# Nanobody changes at the surface of Salmonella SpaK

The target is SpaK, a surface presentation of antigens protein from Salmonella typhimurium. The site combines a hydrophobic patch, formed by helix, strand and loop residues, with a neighbouring helix face that carries polar and charged side chains.

Target sequence: MQHLDIAELVRSALEVSGCDPSLIGGIDSHSTIVLDLFALPSICISVKDDDVWIWAQLGADSMVVLQQRAYEILMTIMEGCHFARGGQLLLGEQNGELTLKALVHPDFLSDGEKFSTALNGFYNYLEVFSRSLMR

The binder is a 116-residue nanobody (VHH), numbered sequentially rather than by an antibody scheme.

Starting sequence: QLQLVESGGGLVQAGGSLRLSCTASGSTNYMGWFRQGPGKEREFVAYINIGSGFTYYADSVKGRFTISRDNAKNTLYLQMNSLKSEDTAVYYCAASLTFFTVGAVWGKGTRVTVSS

Computed backbone of the complex, before any changes:
Amino acid sequence: MQHLDIAELVRSALEVSGCDPSLIGGIDSHSTIVLDLFALPSICISVKDDDVWIWAQLGADSMVVLQQRAYEILMTIMEGCHFARGGQLLLGEQNGELTLKALVHPDFLSDGEKFSTALNGFYNYLEVFSRSLMR
Amino acid sequence: QLQLVESGGGLVQAGGSLRLSCTASGSTNYMGWFRQGPGKEREFVAYINIGSGFTYYADSVKGRFTISRDNAKNTLYLQMNSLKSEDTAVYYCAASLTFFTVGAVWGKGTRVTVSS
């Protein structure tokens, strides 16, 4: 049984991605870790029962845009997601907003470089979805 | 150590135009403009993913502002047209090797004042 230190995994992934270690503040492993982006919705990282979720809420109007862009959204989801268990991104709804989620495959939790790959992959999907939603 | 220098701020009448510049001293992959008006929180204005070329704008500036980059000069631009009084703010350039803001480097800002 491996005990996951999500805060250290996230810190390591940020460092591998090129963040200056002196600019990375404390990371609270007892709550959802929120990583702000320049323009896109924040990437959130949650641990539940040893499962690691990477997720983002896509904005207040995202359900309305879904009605207009459903085919494009579904086709993107159907491309698959290699860093997620089951090879698939999940699309859900929370508080009236679309939520993009990935249940991270254990192979991508082994070190900061692997987790950085998962974060980078999730960012790419988030950028595609946000471009569709921000038309 | 990456450094960002903004320029181009000033006083302009409503309806006018202004172009901001931000020169980076080193490599960047993600760059953006943020602004902070009097007594307000810093807010997002415009962003470019240099690798993909994707650009994004805050709703309040869409259609009026254009972000662009001169790779040869390592310089980011913000063309601001049809300026409004609510555009009055200090404008900050930000850049990073990653898409996260936690590791981003920020410029000192350039002031834009839009008079009515």

All structures and effects described here are computed predictions, without experimental confirmation.

In the starting design, the binder's third complementarity-determining loop (CDR3) lies across target L14, L35 and L37. Binder Y30, F34, F44 and Y47 gather around target F38, and the CDR2 region faces target E127 and R131. Every change is to the binder, and each mutant is made from the running best and compared with it.

## The helix face and the CDR3 loop

S52N changes a CDR2 serine that only grazes target E127. It is predicted to be advantageous and becomes the running best. The asparagine forms a hydrogen bond with E127, probably because its longer side chain brings a donor within reach of the carboxylate. Binder Y56 also gains a hydrogen bond to E127 while losing contact with target M134.

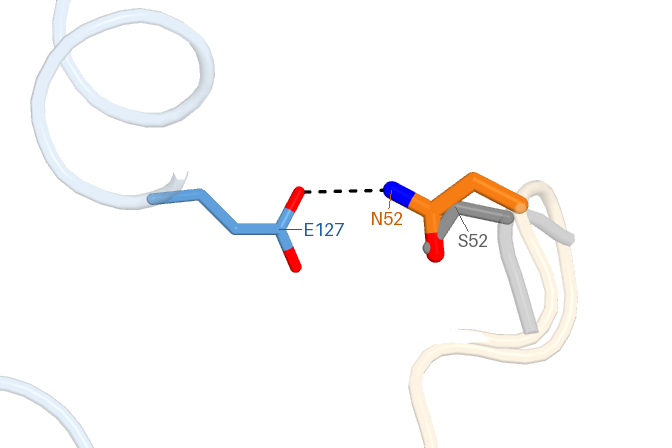
S52N beside target E127, with the old side chain in gray, the new one in orange and the target in blue. The close-ups each come from a single predicted structure, whose polar contacts are dashed; the description keeps to bonds found in a majority of the models.

N52R/L97S/T101M replaces that asparagine, a leucine that brushes target S17 and G18, and a threonine that hydrogen-bonds to the target D36 backbone and rests against L37 and F38. The mutant is predicted to be severely damaging and is dropped. No reliable pose emerges, so contacts cannot show which change is responsible.

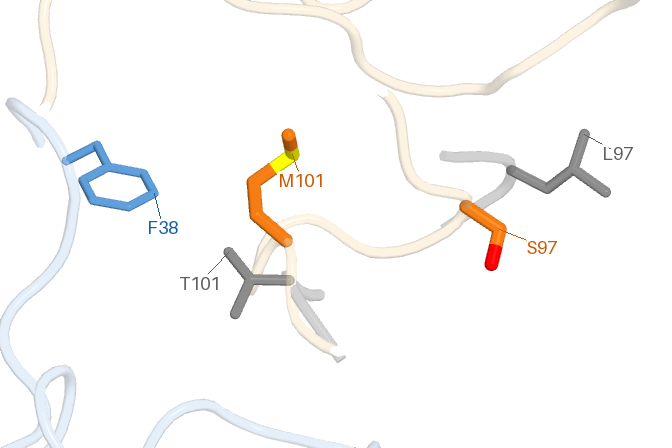
T101M and L97S with target F38, the old binder overlaid on the new pose.

T98S/F99Y/T101I/V102I alters CDR3. Binder T98 touches target S17 and C19, F99 meets target L37, N120 and Y123, T101 lies along target D36 to F38, and V102 touches target L14. The set is predicted to be slightly advantageous and is carried forward. The new tyrosine hydrogen-bonds to target N120 and the backbone of L119 and N120. Binder I101 keeps the main-chain bond to target D36, I102 reaches target C19, L23 and I24, and S98 retains target S17. Added polar anchoring and hydrophobic surface may both contribute.

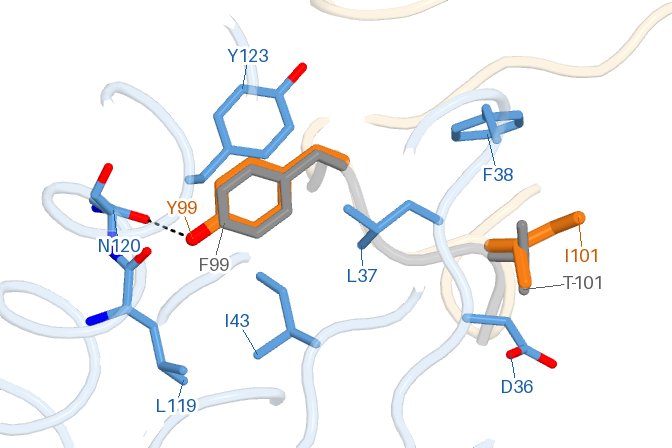
F99Y and T101I among target D36, L37, F38, L119, N120 and Y123.

In I50L/L97P/G103S, binder I50 has no lasting target contact, while L97 and G103 lightly touch target S17 and C19, respectively. The combination is predicted to be damaging and is not kept. Proline now rests on target G18 and serine on target C19, while binder Y30 loses target Y123. The contacts, mostly gains, do not explain the result.

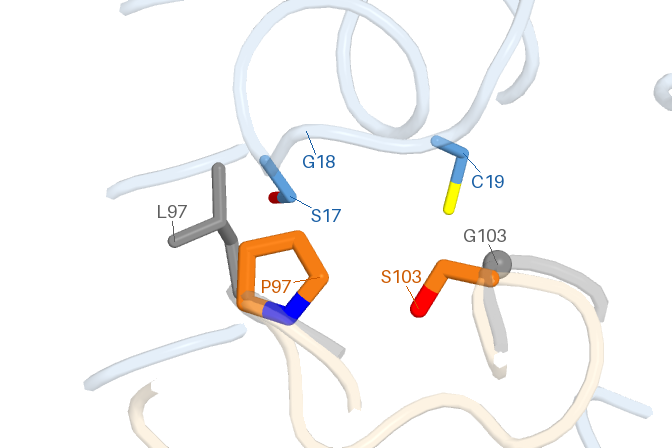
G103S and L97P beside target S17, G18 and C19.

## Contacts around target E127 and the hydrophobic patch

G51I/N52S/F54N/L97N changes a glycine with no steady contact, the asparagine bonded to target E127, a phenylalanine lying on target E127 and R131, and the leucine near target S17. It is predicted to be damaging, and the running best stands. Binder N54 hydrogen-bonds to target R131, but positions 49 and 52 lose their bonds to target E127, and Y47 loses its bond to target Y123. A thinner polar network along the helix is a plausible cause.

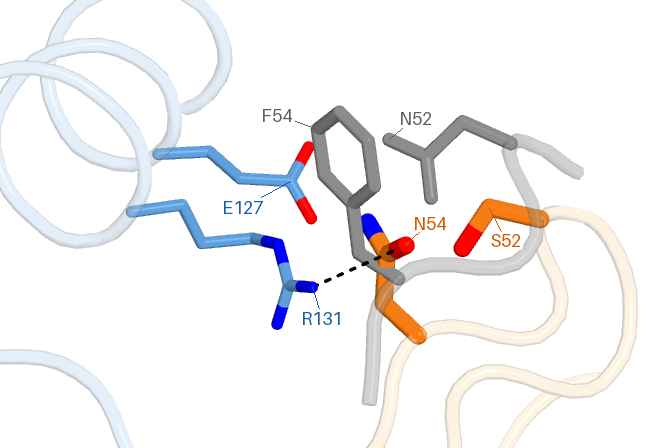
F54N and N52S with target E127 and R131.

Y56E/Y99N/I102M acts on both sides of the site. Binder Y56 touches target A39, L40 and R131 and bonds to E127, Y99 engages target L119, N120 and Y123, and I102 touches target C19, L23 and I24. Predicted to be strongly damaging, the mutant is discarded. Its placement is uncertain, although removing two aromatic rings and putting an acid near target E127 could both be costly.

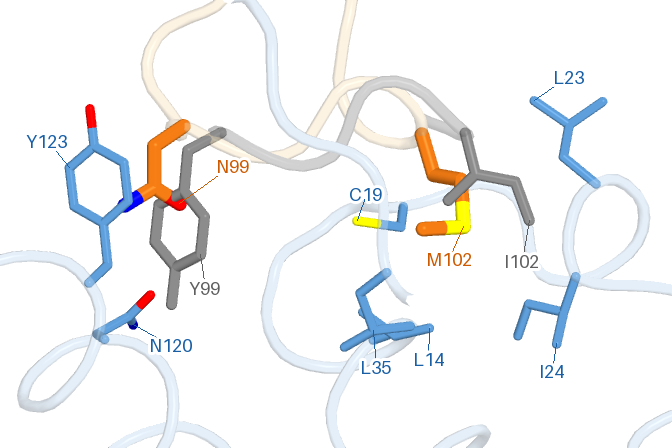
I102M and Y99N with target C19, L23, I24, N120 and Y123.

F54Y/S98T/I101L changes the ring on target E127 and R131, the serine on target S17, and the isoleucine on target D36 and F38. The mutant is predicted to be tolerated, with essentially no difference, and the running best is retained. Binder Y54 keeps the same partners, L101 preserves the main-chain bond and adds target L37, and T98 makes only glancing contacts. Similar side-chain chemistry probably accounts for the tolerance, even though the bond from binder Y47 to target Y123 is lost.

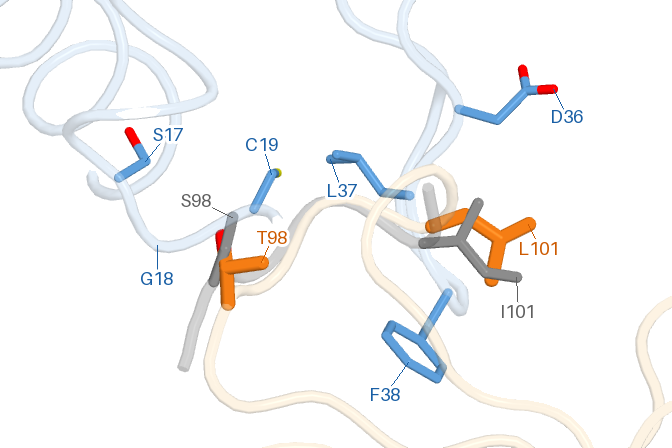
I101L and S98T with target S17 to C19 and D36 to F38.

Y47L/N49K/T55E/Y56F replaces four hydrogen-bonding residues. Binder Y47 bonds to target Y123 and touches F38 and A39, binder N49 and Y56 bond to target E127, and the binder T55 backbone bonds to target R131. The set is predicted to be highly damaging and is not adopted. No dependable pose is obtained. Stripping several polar partners from the helix at once may be the cause.

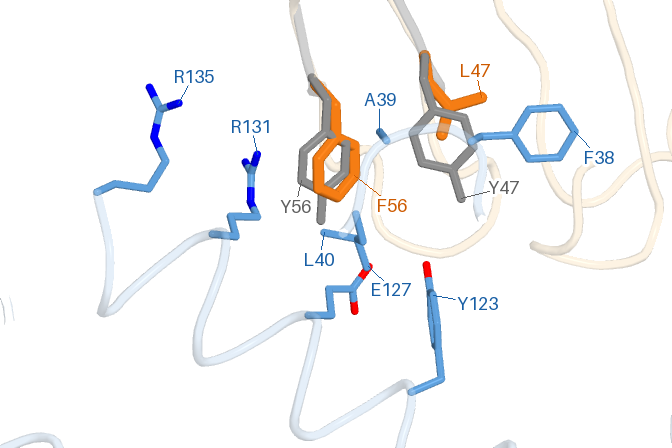
Y56F and Y47L with target F38, A39, L40, Y123, E127 and R131.

N52H/F54T/T55W/F100Y changes three residues that contact target E127 or R131, along with the phenylalanine set against target L14, C19, L35 and L37. This mutant is predicted to be damaging and is set aside. Binder H52 and T54 both bond to target E127, and Y100 keeps the old ring's partners and adds target S17. Binder W55 has no steady contact, so the backbone bond to target R131 disappears. That loss, or a hydroxyl in hydrophobic surroundings, could contribute, but neither is isolated.

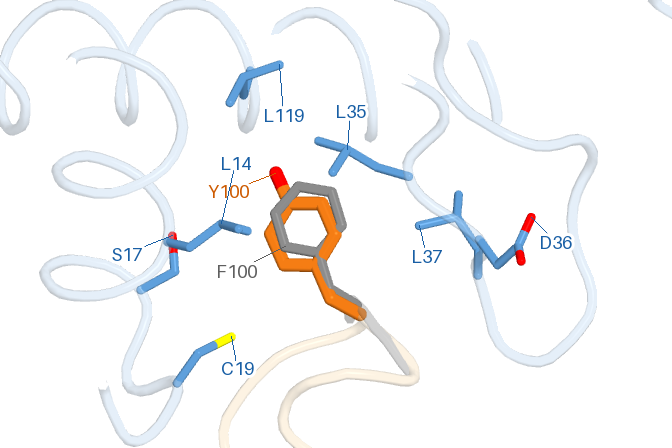
F100Y among target L14, S17, C19, L35 and L37.

## CDR3 between target G18 and F38

S96G/L97P/G103S changes a serine resting on target F38 and two residues that skim target S17 and C19. It is predicted to be advantageous and becomes the running best. Binder G96 hardly touches target F38, while P97 meets target G18 and S103 meets target C19. Binder Y99 gains a main-chain hydrogen bond with target F38, and I101 gains target L37. L97P/G103S also appears in the damaging mutant with I50L, so the difference lies in adding S96G, keeping I50, or both. Glycine may let the loop settle closer to the target.

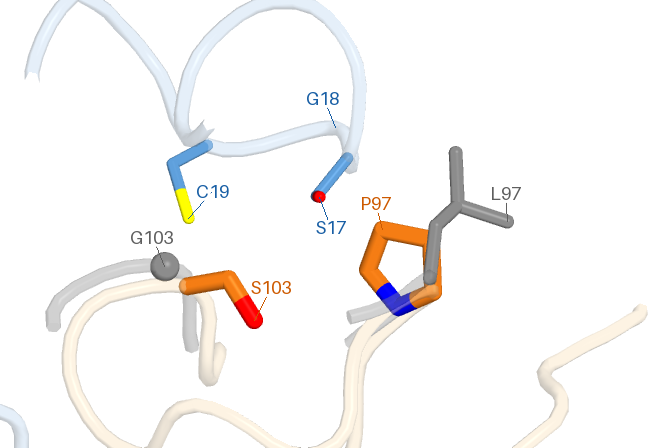
L97P and G103S beside target S17, G18 and C19.

F100L replaces the ring that now contacts target L14, S17, C19, L35 and L37. The change is predicted to be damaging and is not kept. Leucine reaches only target L35, and binder P97 and S98 lose target G18 and S17. The smaller side chain appears unable to span the patch.

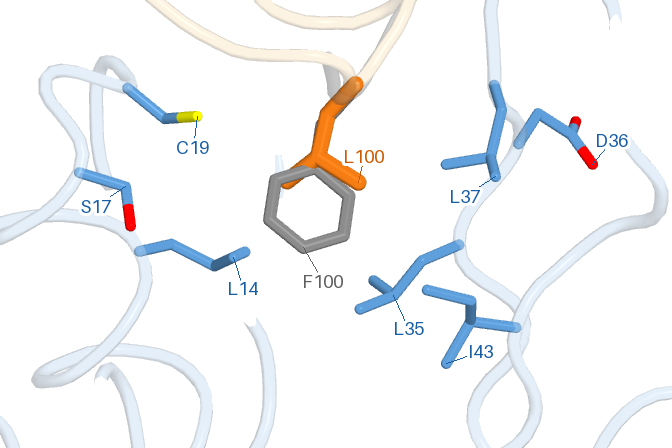
F100L with target L14, S17, C19, L35 and L37.

I101K changes the isoleucine that lies against target D36, L37 and F38 and shares a main-chain bond with D36. It is predicted to be severely damaging, so isoleucine stays. Lysine keeps the bond but loses target F38, as does binder Y30. A new salt bridge between binder D59 and target R135 does not compensate. A charged group is probably ill suited to this hydrophobic setting.

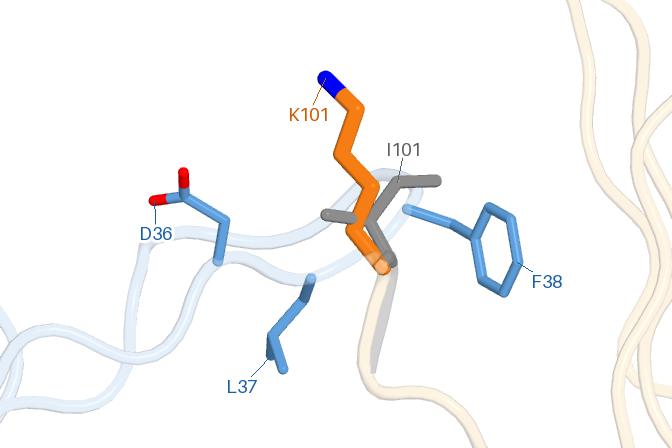
I101K beside target D36, L37 and F38.

I101T returns the same isoleucine, on target D36 to F38, to the starting residue. The reversion is predicted to be strongly damaging and is dropped. Threonine keeps those contacts and adds a bond to the D36 backbone, yet binder Y47 and N49 lose their bonds to target Y123 and E127. The local contacts do not explain the size of the effect. Together with the lysine and leucine results, it suggests a preference for a larger nonpolar side chain in this version of the loop.

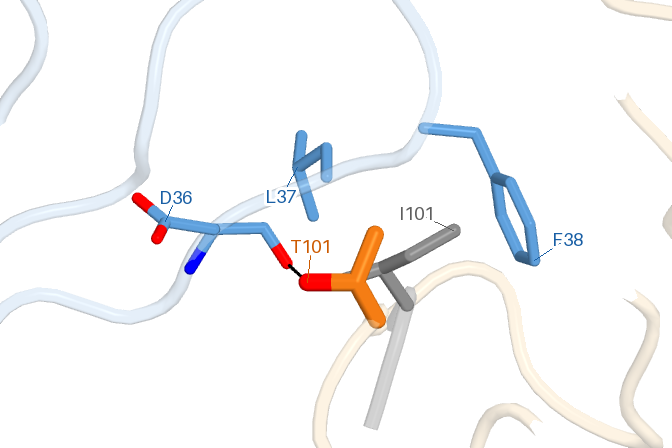
I101T beside target D36, L37 and F38.

Y99F/I101L/S103G alters the tyrosine bonded to target L119 and N120, the isoleucine on target D36 to F38, and the serine on target C19. The mutant is predicted to be damaging and leaves the running best in place. Both main-chain bonds, to target D36 and F38, survive, but binder F99 lacks the bonds to target L119 and N120, and G103 only brushes target C19. Since I101L is tolerated in an earlier combination, the other two changes are the likelier causes.

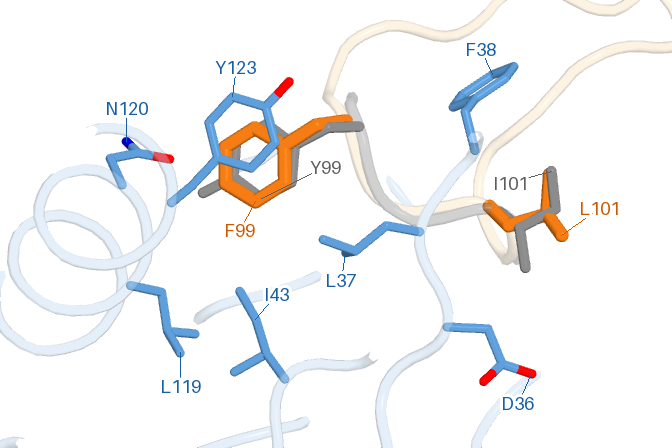
Y99F and I101L with target D36 to F38, L119, N120 and Y123.

F54N/P97H/I102A replaces the ring on target E127 and R131, the proline on target G18, and the isoleucine on target C19 and L23. It is predicted to be highly damaging and is discarded. Binder N54 retains only target R131, H97 grazes target S17, and A102 touches only target I24. Reduced packing at all three places probably adds up.

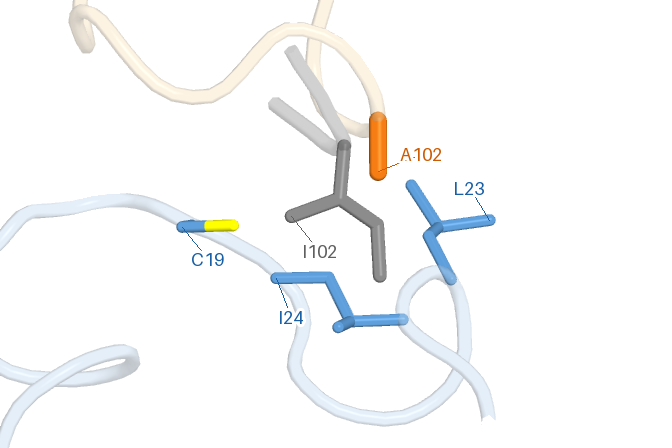
I102A with target C19, L23 and I24.

## The tyrosines beside target A39

Y47W changes the tyrosine at the base of CDR2, which touches target F38 and A39 and bonds to target Y123. Tryptophan is predicted to be severely damaging and is not adopted. It keeps the packing but not the hydrogen bond. Binder Y30 loses target F38, Y99 loses its main-chain bond there, and F100 loses target C19. Because a tolerated mutant also lacks the Y123 bond, disturbance by the bulkier ring may matter more than that bond alone.

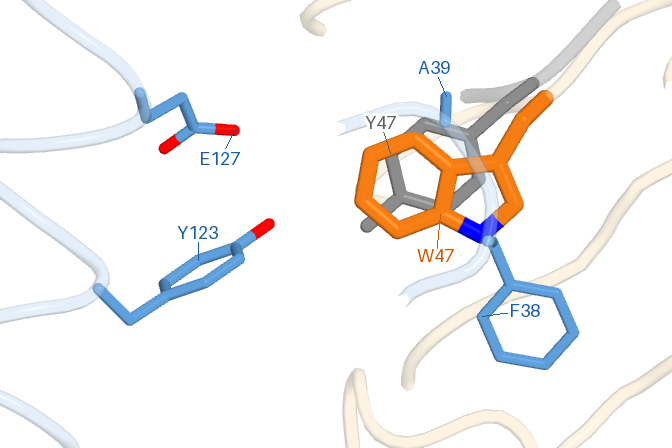
Y47W with target F38, A39, Y123 and E127.

Y56L replaces the tyrosine that lies on target A39, L40, E127 and R131 and bonds to E127. The change is predicted to be tolerated, with a neutral effect, and is not carried forward. Leucine keeps target A39 and L40 and trades the charged partners for target M134. Binder F54 gains target L40, and K62 gains target R135. The new packing plausibly offsets the lost contacts.

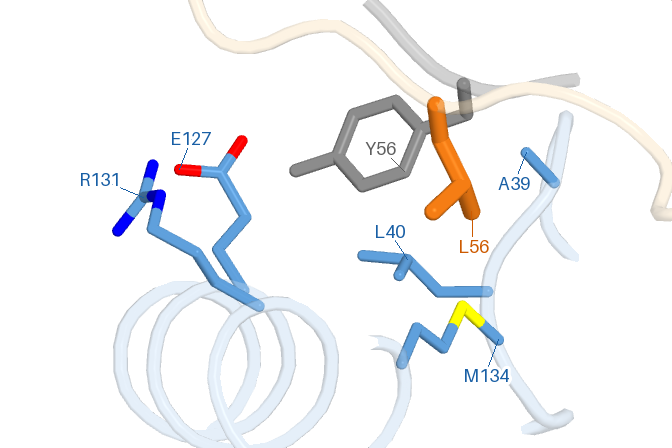
Y56L with target A39, L40, E127, R131 and M134.

## The whole interface

The overall best design carries S52N/S96G/L97P/T98S/F99Y/T101I/V102I/G103S. It is predicted to be far better than the starting design, and its interface is modelled with confidence.

Final sequence: QLQLVESGGGLVQAGGSLRLSCTASGSTNYMGWFRQGPGKEREFVAYINIGNGFTYYADSVKGRFTISRDNAKNTLYLQMNSLKSEDTAVYYCAAGPSYFIISAVWGKGTRVTVSS

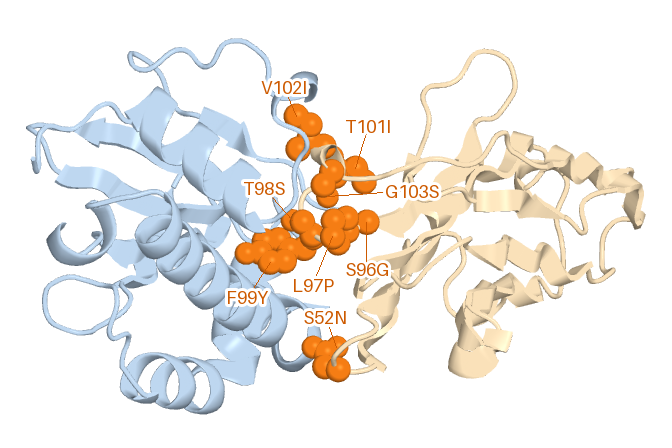
The final complex, with SpaK in pale blue, the binder in pale orange and side chains that differ from the start as orange spheres.

The predictions favor a CDR3 that pairs its backbone with target D36 and F38 and covers the adjacent hydrophobic patch. Single changes support phenylalanine at binder position 100, nonpolar isoleucine at 101, tyrosine at 47, and asparagine at 52 as a donor to target E127. Evidence from combined changes, which is less specific, supports tyrosine at 99 for bonding to target L119 and N120, isoleucine at 102, an aromatic ring at 54, and G96, P97 and S103 as a set. Binder position 56 accepts either tyrosine or leucine.

The predictions disfavor shrinking position 100 to leucine, placing lysine or threonine at 101, enlarging position 47 to tryptophan, and removing several partners of target Y123 and E127 together. At this site, they favor added hydrogen bonds where the surrounding packing and polar contacts are largely preserved.